A Nanobody on the UPF0235 Protein HOI02_11615: Reading an Interface Residue by Residue

The surface covered by the binder is a mixed one. A flexible, mostly small-residue stretch at the start of the target chain (Asn4, Ala5, Pro6) lies beside a greasy strand patch (Leu32, Ala33, Leu34) and the loop and strand residues Asp37 and Gly38. A helix contributes Lys97 and Glu101, and the end of the chain adds the acidic residues Glu106 and Glu108. The target is UPF0235 protein HOI02_11615 from a Rhodospirillaceae bacterium, possibly one domain of it. Structures and effects here are computed, not measured: every effect reported rests on how a structure prediction model scores the interface.

Target sequence: MGGNAPFSSHKSGVRLSVRLTPKARQAGVYGLALGADGAAYVKAGVSAPAEDGKANRALIKLLARALNLPASSMTIATGAAARHKSIQIVGDVAEIKKRLELFCGELEHE

The binder is a nanobody, numbered sequentially along its chain. In the starting design, CDR1 places Phe33 against Ala5, Pro6 and Leu32 of the target. From the framework, Trp47 covers Leu34, Asp37 and Gly38. In CDR2, Thr50, Phe52 and Phe58 meet the strand patch, Arg54 forms a salt bridge with Glu106, and Asn56 hydrogen-bonds to the backbone of Glu108. In CDR3, Arg96 hydrogen-bonds to Asn4, Gln98 bonds to Ala5 and Gly38, Asn99 rests on Ala5, and Asp100 forms a salt bridge with Lys97.

Starting design: EVQLVESGGGVVQPGGSLRLSCVASRITVSTNFMAWYRQTPGNQRDWLATIFGRGNKFYADSVKGRFTVSRDNAKNTVYLQMNSLRPEDTALYYCRDQNDGYWGQGTLVTVSS

A model of the two together, with the target as the first chain:
């Protein structure tokens, strides 16, 4: 049922859908995209290569900074070895959703 | 409880236009990913369009250029303007809140000569 907005409530937090590009020329959050089925995800890039979890750790640092949330509240829930990932963000669901709504609204372009 | 109420469906000739409306309650359309889907008998619901954020709009290839999603935040309402309608656009059309997965009841569009 889920998989439509880039984030949704899950357990004691929020799940965020991300497509990660390792070895990117410019690290950052690039925007939102929707797949053919309408499922949305955040596009991001990191300079780090994919091997040994380096890109995943860089992604978490990038997201923590962008969302102004502790990196320690974030883990890769699914897709550790894939470009499409879900990130579990532990904490107050309402506060995390509010922060993600504002964040995604600022990224809203193409 | 969250409610999404679609309206504006009807019978229209090929080449015609219709505007669908979706009035939302207990969610805020301006902060949510609001979408339109359609369904023909025996098939899954197909995504058509999403509006979110500052009015960013995404469309499925099958409707791009013919359909426009929009909203009126003051009325908490989402619209789907459907132009150049074809018989294959005949379907039950649904509004959906993509944040929490709520569906409307649907409004029927029939495109027939």
């Amino acid at each position: 049922m889920g998989g439509n907005a880039p984030f949704s409530s899950h357990k004691s937090g929020v799940r965020l859908s991300v497509r990660l590009t390792p070895k990117a020329r410019q690290a950052g959050v690039y925007g939102l995209a929707l797949g053919a089925d309408g499922a949305a995800y955040v596009k991001a890039g990191v300079s780090a290569p994919a091997e040994d979890g380096k890109a995943n750790r860089a992604l978490i640092k990038l997201l923590a900074r962008a969302l102004n949330l502790p990196a320690s509240s974030m883990t890769i829930a699914t897709g550790a070895a894939a470009r499409h990932k879900s990130i579990q963000i532990v904490g107050d669901v309402a506060e995390i959703k509010k922060r993600l709504e504002l964040f995604c609204g600022e990224l809203e372009h193409e | 409880e969250v409610q999404l109420v679609e309206s504006g469906g009807g019978v229209v000739q090929p080449g015609g236009s219709l505007r669908l409306s979706c009035v939302a309650s207990r969610i805020t359309v301006s902060t949510n990913f609001m979408a339109w889907y359609r369904q023909t008998p025996g098939n899954q619901r197909d995504w058509l369009a999403t509006i979110f954020g500052r009015g960013n709009k995404f469309y499925a290839d099958s409707v791009k250029g013919r359909f426009t999603v929009s909203r009126d935040n003051a009325k908490n309402t989402v619209y789907l303007q459907m132009n150049s309608l074809r018989p294959e656009d005949t379907a039950l059309y649904y509004c959906r809140d993509q944040n929490d997965g709520y569906w409307g009841q649907g409004t029927l569009v029939t495109v027939s000569s």

The first mutant carries G53L + N56H, both in CDR2. Predicted binding is essentially unchanged, and the working design stays as it is. Gly53 only grazes the target's Gly105, whereas Leu53 lies against Glu101. His56 keeps its contact with Glu108 and adds a side-chain hydrogen bond to the backbone of His109. Elsewhere, the hydrogen bonds from Arg96 to Asn4 and from Gln98 to the Gly38 backbone disappear. The likely reading is that gains and losses cancel.

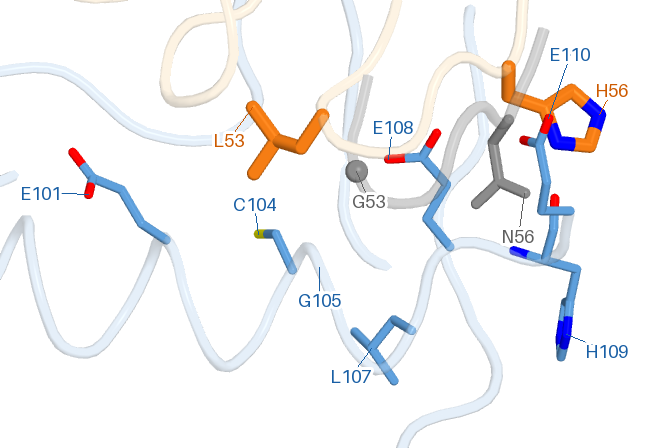
Close-up of G53L and N56H, with the old side chains in gray, the new ones in orange and target residues including Glu101, Glu108 and His109 in blue. Only one of the repeated predictions is pictured each time, with dashes for its possible hydrogen bonds; the description keeps to bonds found in a majority of the models.

The next mutant combines F52Y + G53A + F58V in CDR2. Its predicted affinity falls far below that of the working design, which is retained. Phe52 sits against Leu32 and Glu108, and Phe58 against Ala33 and Leu34; Gly53 has only slight contact. The model finds no reliable placement for the mutant, so its new contacts cannot be read. One plausible factor is that Val58 is smaller than Phe and covers less of the greasy patch, but the three substitutions are not separated.

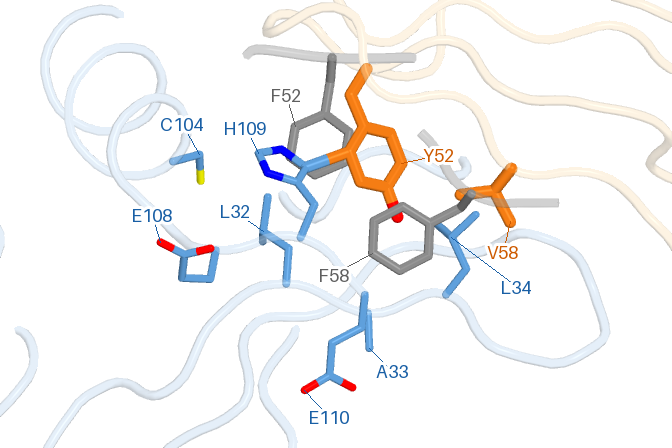
Close-up of F52Y and F58V, with target residues including Leu32, Ala33, Leu34 and Glu108.

N56Y + F58R + N99W changes two CDR2 positions and one in CDR3. The predicted effect is strongly negative, and the working design does not change. Asn56 bonds to the Glu108 backbone, Phe58 covers Ala33 and Leu34, and Asn99 rests on Ala5. None of the replacements can be placed with confidence. Arg58 probably suits its site poorly, since it brings a charge to a nonpolar patch, though the other two substitutions may share the blame.

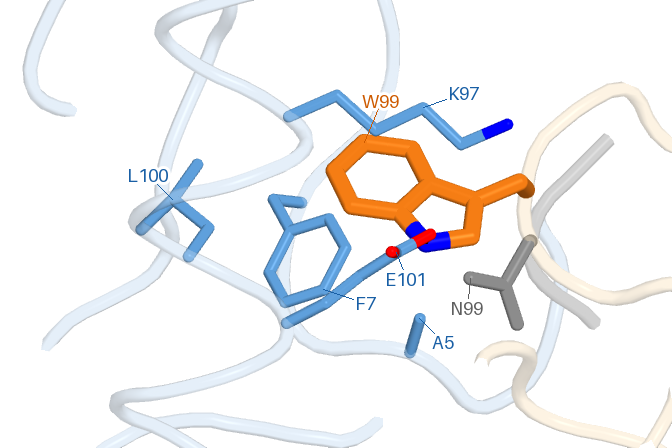
Close-up of N99W, with target residues including Ala5, Phe7, Lys97 and Glu101.

Four substitutions come together in T31E + F33L + R54V + D100N, spread over all three CDRs. The mutant scores far below the working design and is set aside. Thr31 lies lightly near Glu101, Phe33 covers Ala5, Pro6 and Leu32, and Arg54 and Asp100 hold salt bridges with Glu106 and Lys97. The mutant's own contacts remain unresolved. Glu31 may contribute to the fall by setting a negative charge near the target's negative Glu101, but no single change can be held responsible.

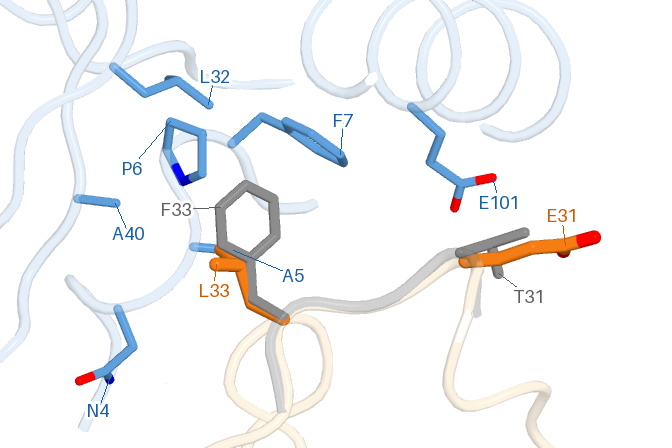
Close-up of T31E and F33L, the mutant laid onto the earlier design's pose, with target residues including Ala5, Pro6, Leu32 and Glu101.

The following mutant, T31S + F52G + Q98F + N99T, again touches all three CDRs. Predicted affinity is much lower, so the working design stands. Gln98 is the busiest of these residues: it lies against Asn4 and Ala5, pairs backbone to backbone with Ala5, and reaches the Gly38 backbone with its side chain. Phe52 covers Leu32 and Glu108, while Asn99 rests on Ala5. No dependable pose emerges for the replacements. Phe98 cannot make the side-chain hydrogen bond of Gln98, which is one possible cause among four.

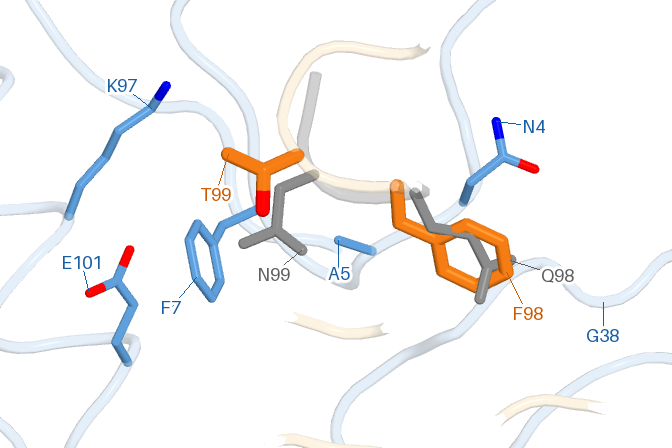
Close-up of Q98F and N99T, the mutant laid onto the earlier design's pose, with target residues including Asn4, Ala5, Phe7 and Gly38.

T31Y + F33I + F58W + N99L alters two CDR1 residues, one in CDR2 and one in CDR3. Predicted binding is greatly reduced, and nothing is carried forward. Before the change, Phe33 lies over Ala5, Pro6 and Leu32, Phe58 over Ala33 and Leu34, and Asn99 over Ala5, with Thr31 only near Glu101. The model leaves the new arrangement uncertain. Ile33 is still nonpolar but lacks the flat aromatic ring, which may matter here; the other changes cloud the comparison.

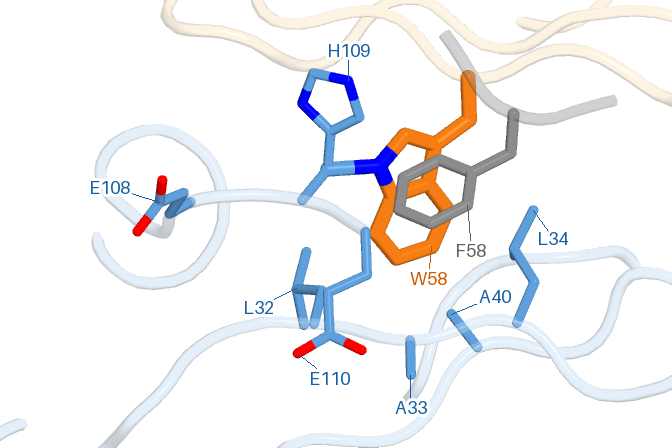
Close-up of F58W, with target residues including Leu32, Ala33, Leu34 and Glu108.

In F33N + G53E + N56H, CDR1 gains a polar residue and CDR2 an acid and a histidine. The result is a large predicted loss, and the working design is kept. Phe33 covers Ala5, Pro6 and Leu32, Gly53 brushes Gly105, and Asn56 bonds to the Glu108 backbone. What replaces these contacts is unclear, because the mutant has no trustworthy placement. Asn33 is a likely contributor, being polar where the target offers mainly nonpolar surface. His56 appears without a loss in the earlier mutant with Leu53, but that does not clear it in this setting.

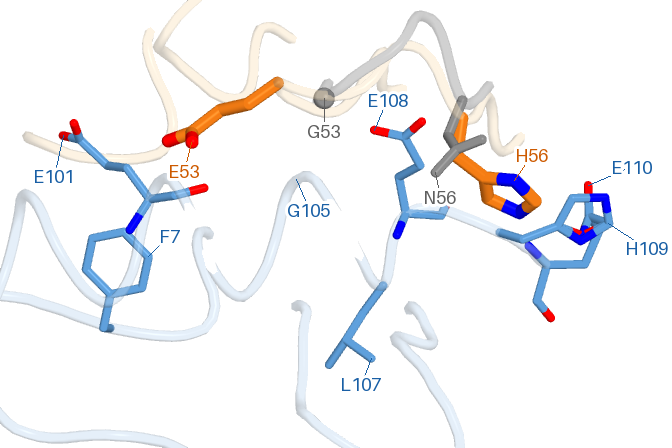
Close-up of G53E and N56H, the mutant laid onto the earlier design's pose, with target residues including Glu101, Gly105, Glu108 and His109.

T31S + G55S + N56I + D100N gives a mutant whose predicted affinity is lower, though the drop is not among the severe ones. The working design remains in place. Here the contacts can be read. Ser31 keeps the light touch on Glu101, and Ser55 newly grazes His109. Ile56 lies against Gly105 and His109 but loses the hydrogen bond of Asn56 to the Glu108 backbone. Asn100 gives up the salt bridge with Lys97 and only brushes Gly3. Since an Ile side chain cannot hydrogen-bond, position 56 offers a reasonable partial explanation.

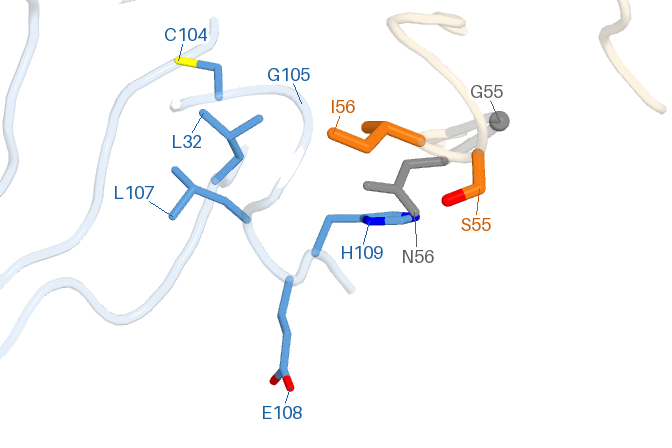
Close-up of G55S and N56I, with target residues including Leu32, Cys104, Gly105, Glu108 and His109.

T31K + N56R + Q98S puts two positive charges into CDR1 and CDR2 and shortens a CDR3 side chain. It scores far below the working design, which is unaltered. Thr31 is close to Glu101, Asn56 bonds to the Glu108 backbone, and Gln98 joins Asn4, Ala5 and Gly38. The replacements have no settled position. Ser98 is shorter than Gln and may not span the same contacts. The added charges face an acidic region, so simple charge attraction does not account for the result.

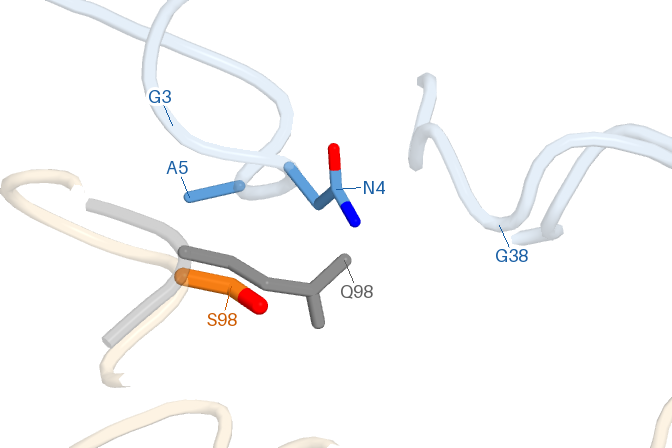
Close-up of Q98S, with target residues Gly3, Asn4, Ala5 and Gly38.

The pair F33W + N56Y enlarges one side chain in CDR1 and one in CDR2. A steep fall in predicted affinity follows, and neither substitution is kept. Phe33 covers Ala5, Pro6 and Leu32; Asn56 holds the Glu108 backbone. The new contacts are not resolved. Trp33 keeps an aromatic character but is bulkier than Phe, so the space may be too tight, although Tyr56 could be equally at fault.

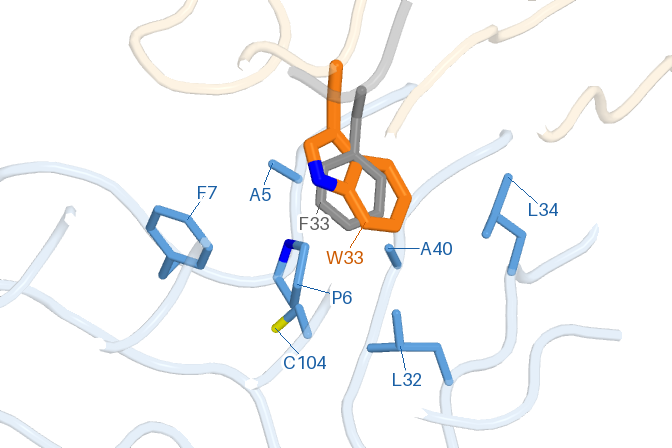
Close-up of F33W, with target residues including Ala5, Pro6, Leu32 and Leu34.

F52V + G55D changes two CDR2 residues. Predicted binding is improved, and this mutant becomes the working design. The listed contacts do not explain why. Phe52 lies against Leu32 and Glu108, while the smaller Val52 merely grazes Leu32. Gly55 has no steady contact, and Asp55 gains only a slight one with His109. The benefit belongs to the pair, with no way to divide it.

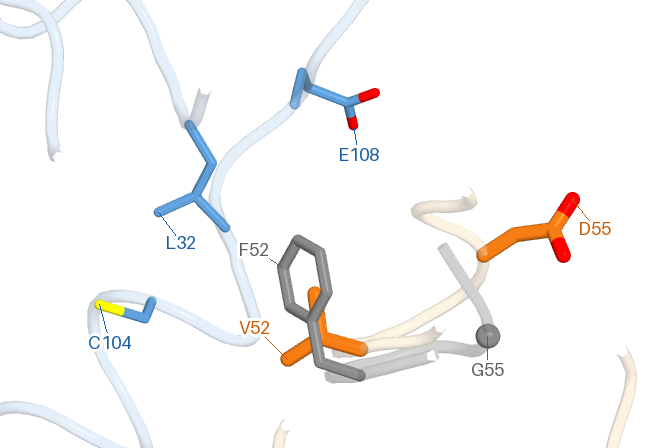
Close-up of F52V and G55D, with target residues Leu32, Cys104 and Glu108.

On this new background comes G53D + R54G + R96E + G101F, two substitutions in CDR2 and two in CDR3. The predicted effect is severely negative, and the working design is retained. Gly53 and Arg54 now have only light contacts, near Gly105 and Glu108; Arg96 lies near Gly2, Gly3 and Asn4, and Gly101 makes no steady contact. The mutant's pose is not dependable. Phe101 may be too bulky for a position held by glycine, but three other changes accompany it.

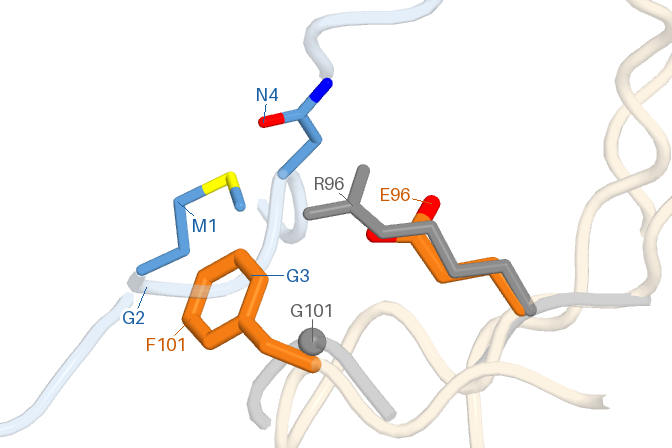
Close-up of R96E and G101F, the mutant laid onto the earlier design's pose, with target residues Met1, Gly2, Gly3 and Asn4.

K57N + G101L pairs a CDR2 change with one in CDR3. Predicted affinity again drops sharply, leaving the working design as before. Lys57 merely brushes His109, and Gly101 has no steady partner, so few direct contacts are at stake. The new ones cannot be determined. Leu101, like Phe101, is much larger than glycine, which could disturb the loop, though Asn57 is not excluded as a cause.

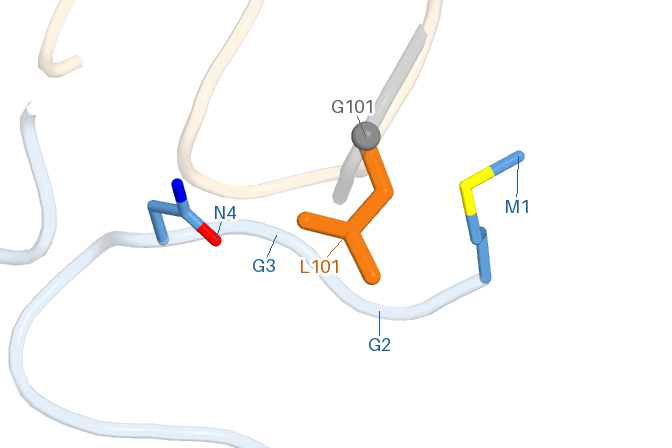
Close-up of G101L, the mutant laid onto the earlier design's pose, with target residues Met1, Gly2, Gly3 and Asn4.

The next mutant, T31S + V52F + N56K + D100Q, returns phenylalanine to position 52 and alters one residue in each of CDR1, CDR2 and CDR3 besides. It scores above the working design and replaces it. Phe52 now lies against Glu101 and Cys104. Asn56 had bonded to His109 and the Leu107 backbone; Lys56 spreads over Leu32, Gly105, Leu107 and His109, and its side chain bonds to the backbones of Gly105 and Leu107. Ser31 grazes Glu101. Gln100 loses the salt bridge with Lys97 and has only slight contacts at Met1, Gly2 and Gly3. The longer reach of Lys56 plausibly helps, but the gain is shared by four substitutions.

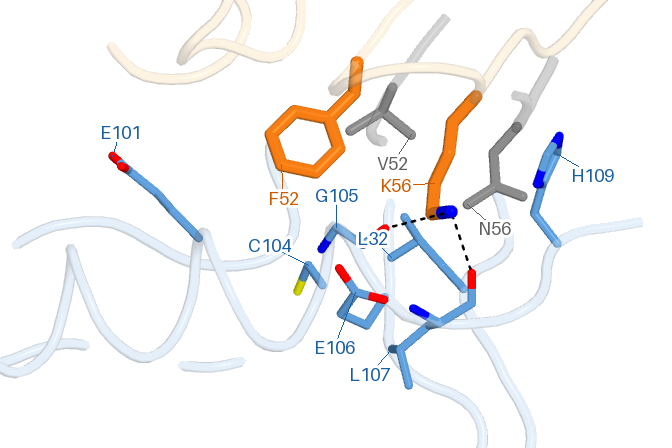
Close-up of V52F and N56K, with target residues including Leu32, Glu101, Cys104, Gly105 and Leu107.

S30Y + K57L + R96M alters one position in each CDR. Predicted affinity rises, and all three substitutions enter the working design. Tyr30, like Ser30, has no steady target contact, and Leu57 brushes His109 much as Lys57 did. Arg96 had hydrogen bonds to Asn4 and the Gly2 backbone; Met96 gives these up for light contact with Gly2, Gly3 and Asn4. Nearby, the unchanged Asn99 gains a hydrogen bond to the Phe7 backbone. These contacts do not fully explain the improvement or show which substitution brings it.

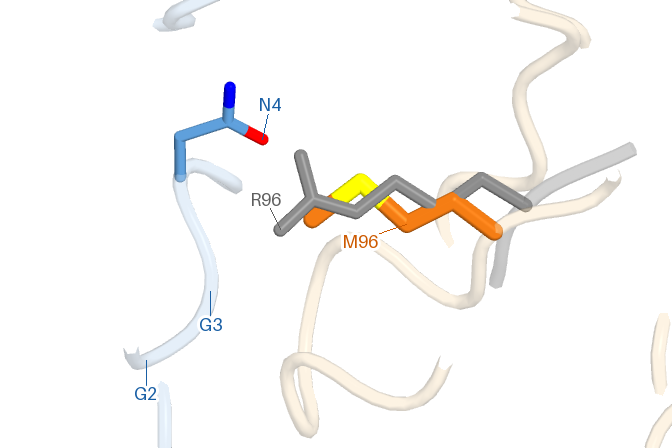
Close-up of R96M, with target residues Gly2, Gly3 and Asn4.

N99G + G101F alters two CDR3 positions. Predicted binding is drastically reduced, and the working design holds. Asn99 rests on Ala5 and bonds through its side chain to the Phe7 backbone, while Gly101 grazes Met1, Gly2 and Gly3. The model does not place the mutant reliably. Gly99 has no side chain with which to make those Asn99 contacts, a probable part of the loss, but Phe101 is changed at the same time.

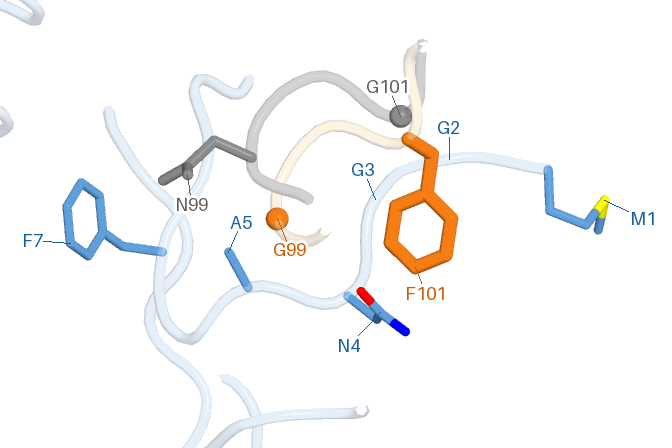
Close-up of N99G and G101F, the mutant laid onto the earlier design's pose, with target residues including Gly2, Asn4, Ala5 and Phe7.

F33V + D55A shortens one side chain in CDR1 and one in CDR2. The mutant falls far below the working design in predicted affinity, and neither change is adopted. Phe33 covers Ala5, Pro6 and Leu32, and Asp55 lightly touches Gly105 and His109. No firm new contacts can be assigned. Val33 has less nonpolar surface than Phe and no ring, which may weaken this contact; the loss of Asp55 could also count.

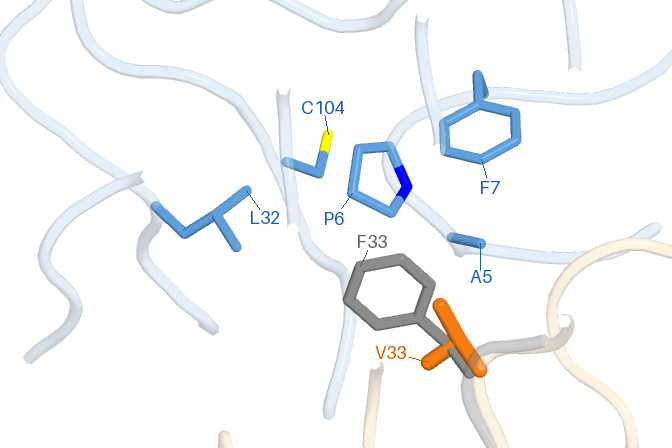
Close-up of F33V, the mutant laid onto the earlier design's pose, with target residues including Ala5, Pro6, Leu32 and Cys104.

The best design overall is therefore the working design that already holds Tyr30, Leu57 and Met96. Relative to the start it carries S30Y + T31S + G55D + N56K + K57L + R96M + D100Q, with Phe52 restored. Its predicted affinity is far higher than that of the starting design, and the model places its interface with confidence.

Final design: EVQLVESGGGVVQPGGSLRLSCVASRITVYSNFMAWYRQTPGNQRDWLATIFGRDKLFYADSVKGRFTVSRDNAKNTVYLQMNSLRPEDTALYYCMDQNQGYWGQGTLVTVSS

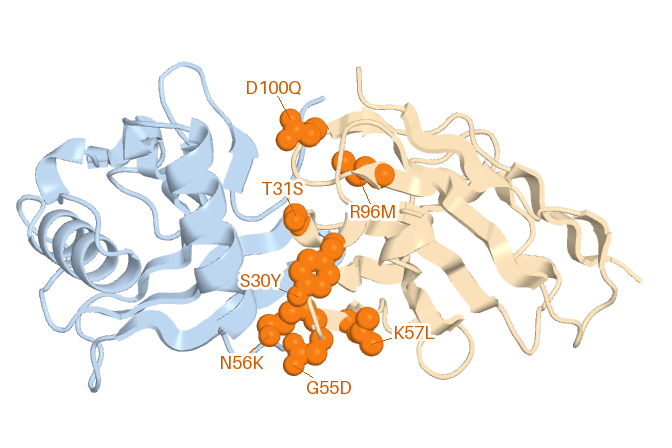
The whole final complex, with the target in pale blue, the binder in pale orange and the side chains that differ from the start as orange spheres.

What the predictions favor on this target is a nonpolar core framed by well-placed hydrogen bonds. Phe33 covers Ala5, Pro6 and Leu32, and every replacement tried there (Leu, Ile, Asn, Trp, Val) accompanies a large predicted loss, so an aromatic ring of Phe's size is the safest choice. Phe58, against Leu34 and His109 in the final design, shows the same pattern with Val, Arg and Trp. Trp47 and Thr50 complete the cover over Leu34. Position 52 is more tolerant: Val and Phe both occur in improved designs, while Tyr and Gly occur in poor ones.

Around this core, polar side chains need the right length. Gln98 serves Asn4, Ala5 and Gly38, and Asn99 serves Ala5 and the Phe7 backbone; no substitution tried at either position appears in an improved mutant. Lys56 reaches the backbones of Gly105 and Leu107, whereas Ile, Tyr and Arg there come with losses. Ser31 hydrogen-bonds to Glu101 in the final design, and Tyr37 to Asn4 and the Asp37 backbone. The salt bridge from Asp100 to Lys97 appears dispensable, since Gln100 belongs to an improved design.

The predictions advise against bulk at Gly101, and against Ala or an acid at Gly53, where only Leu passes without a loss. These remain cautions, not proofs: every mutant combines several substitutions, so none of these effects is isolated.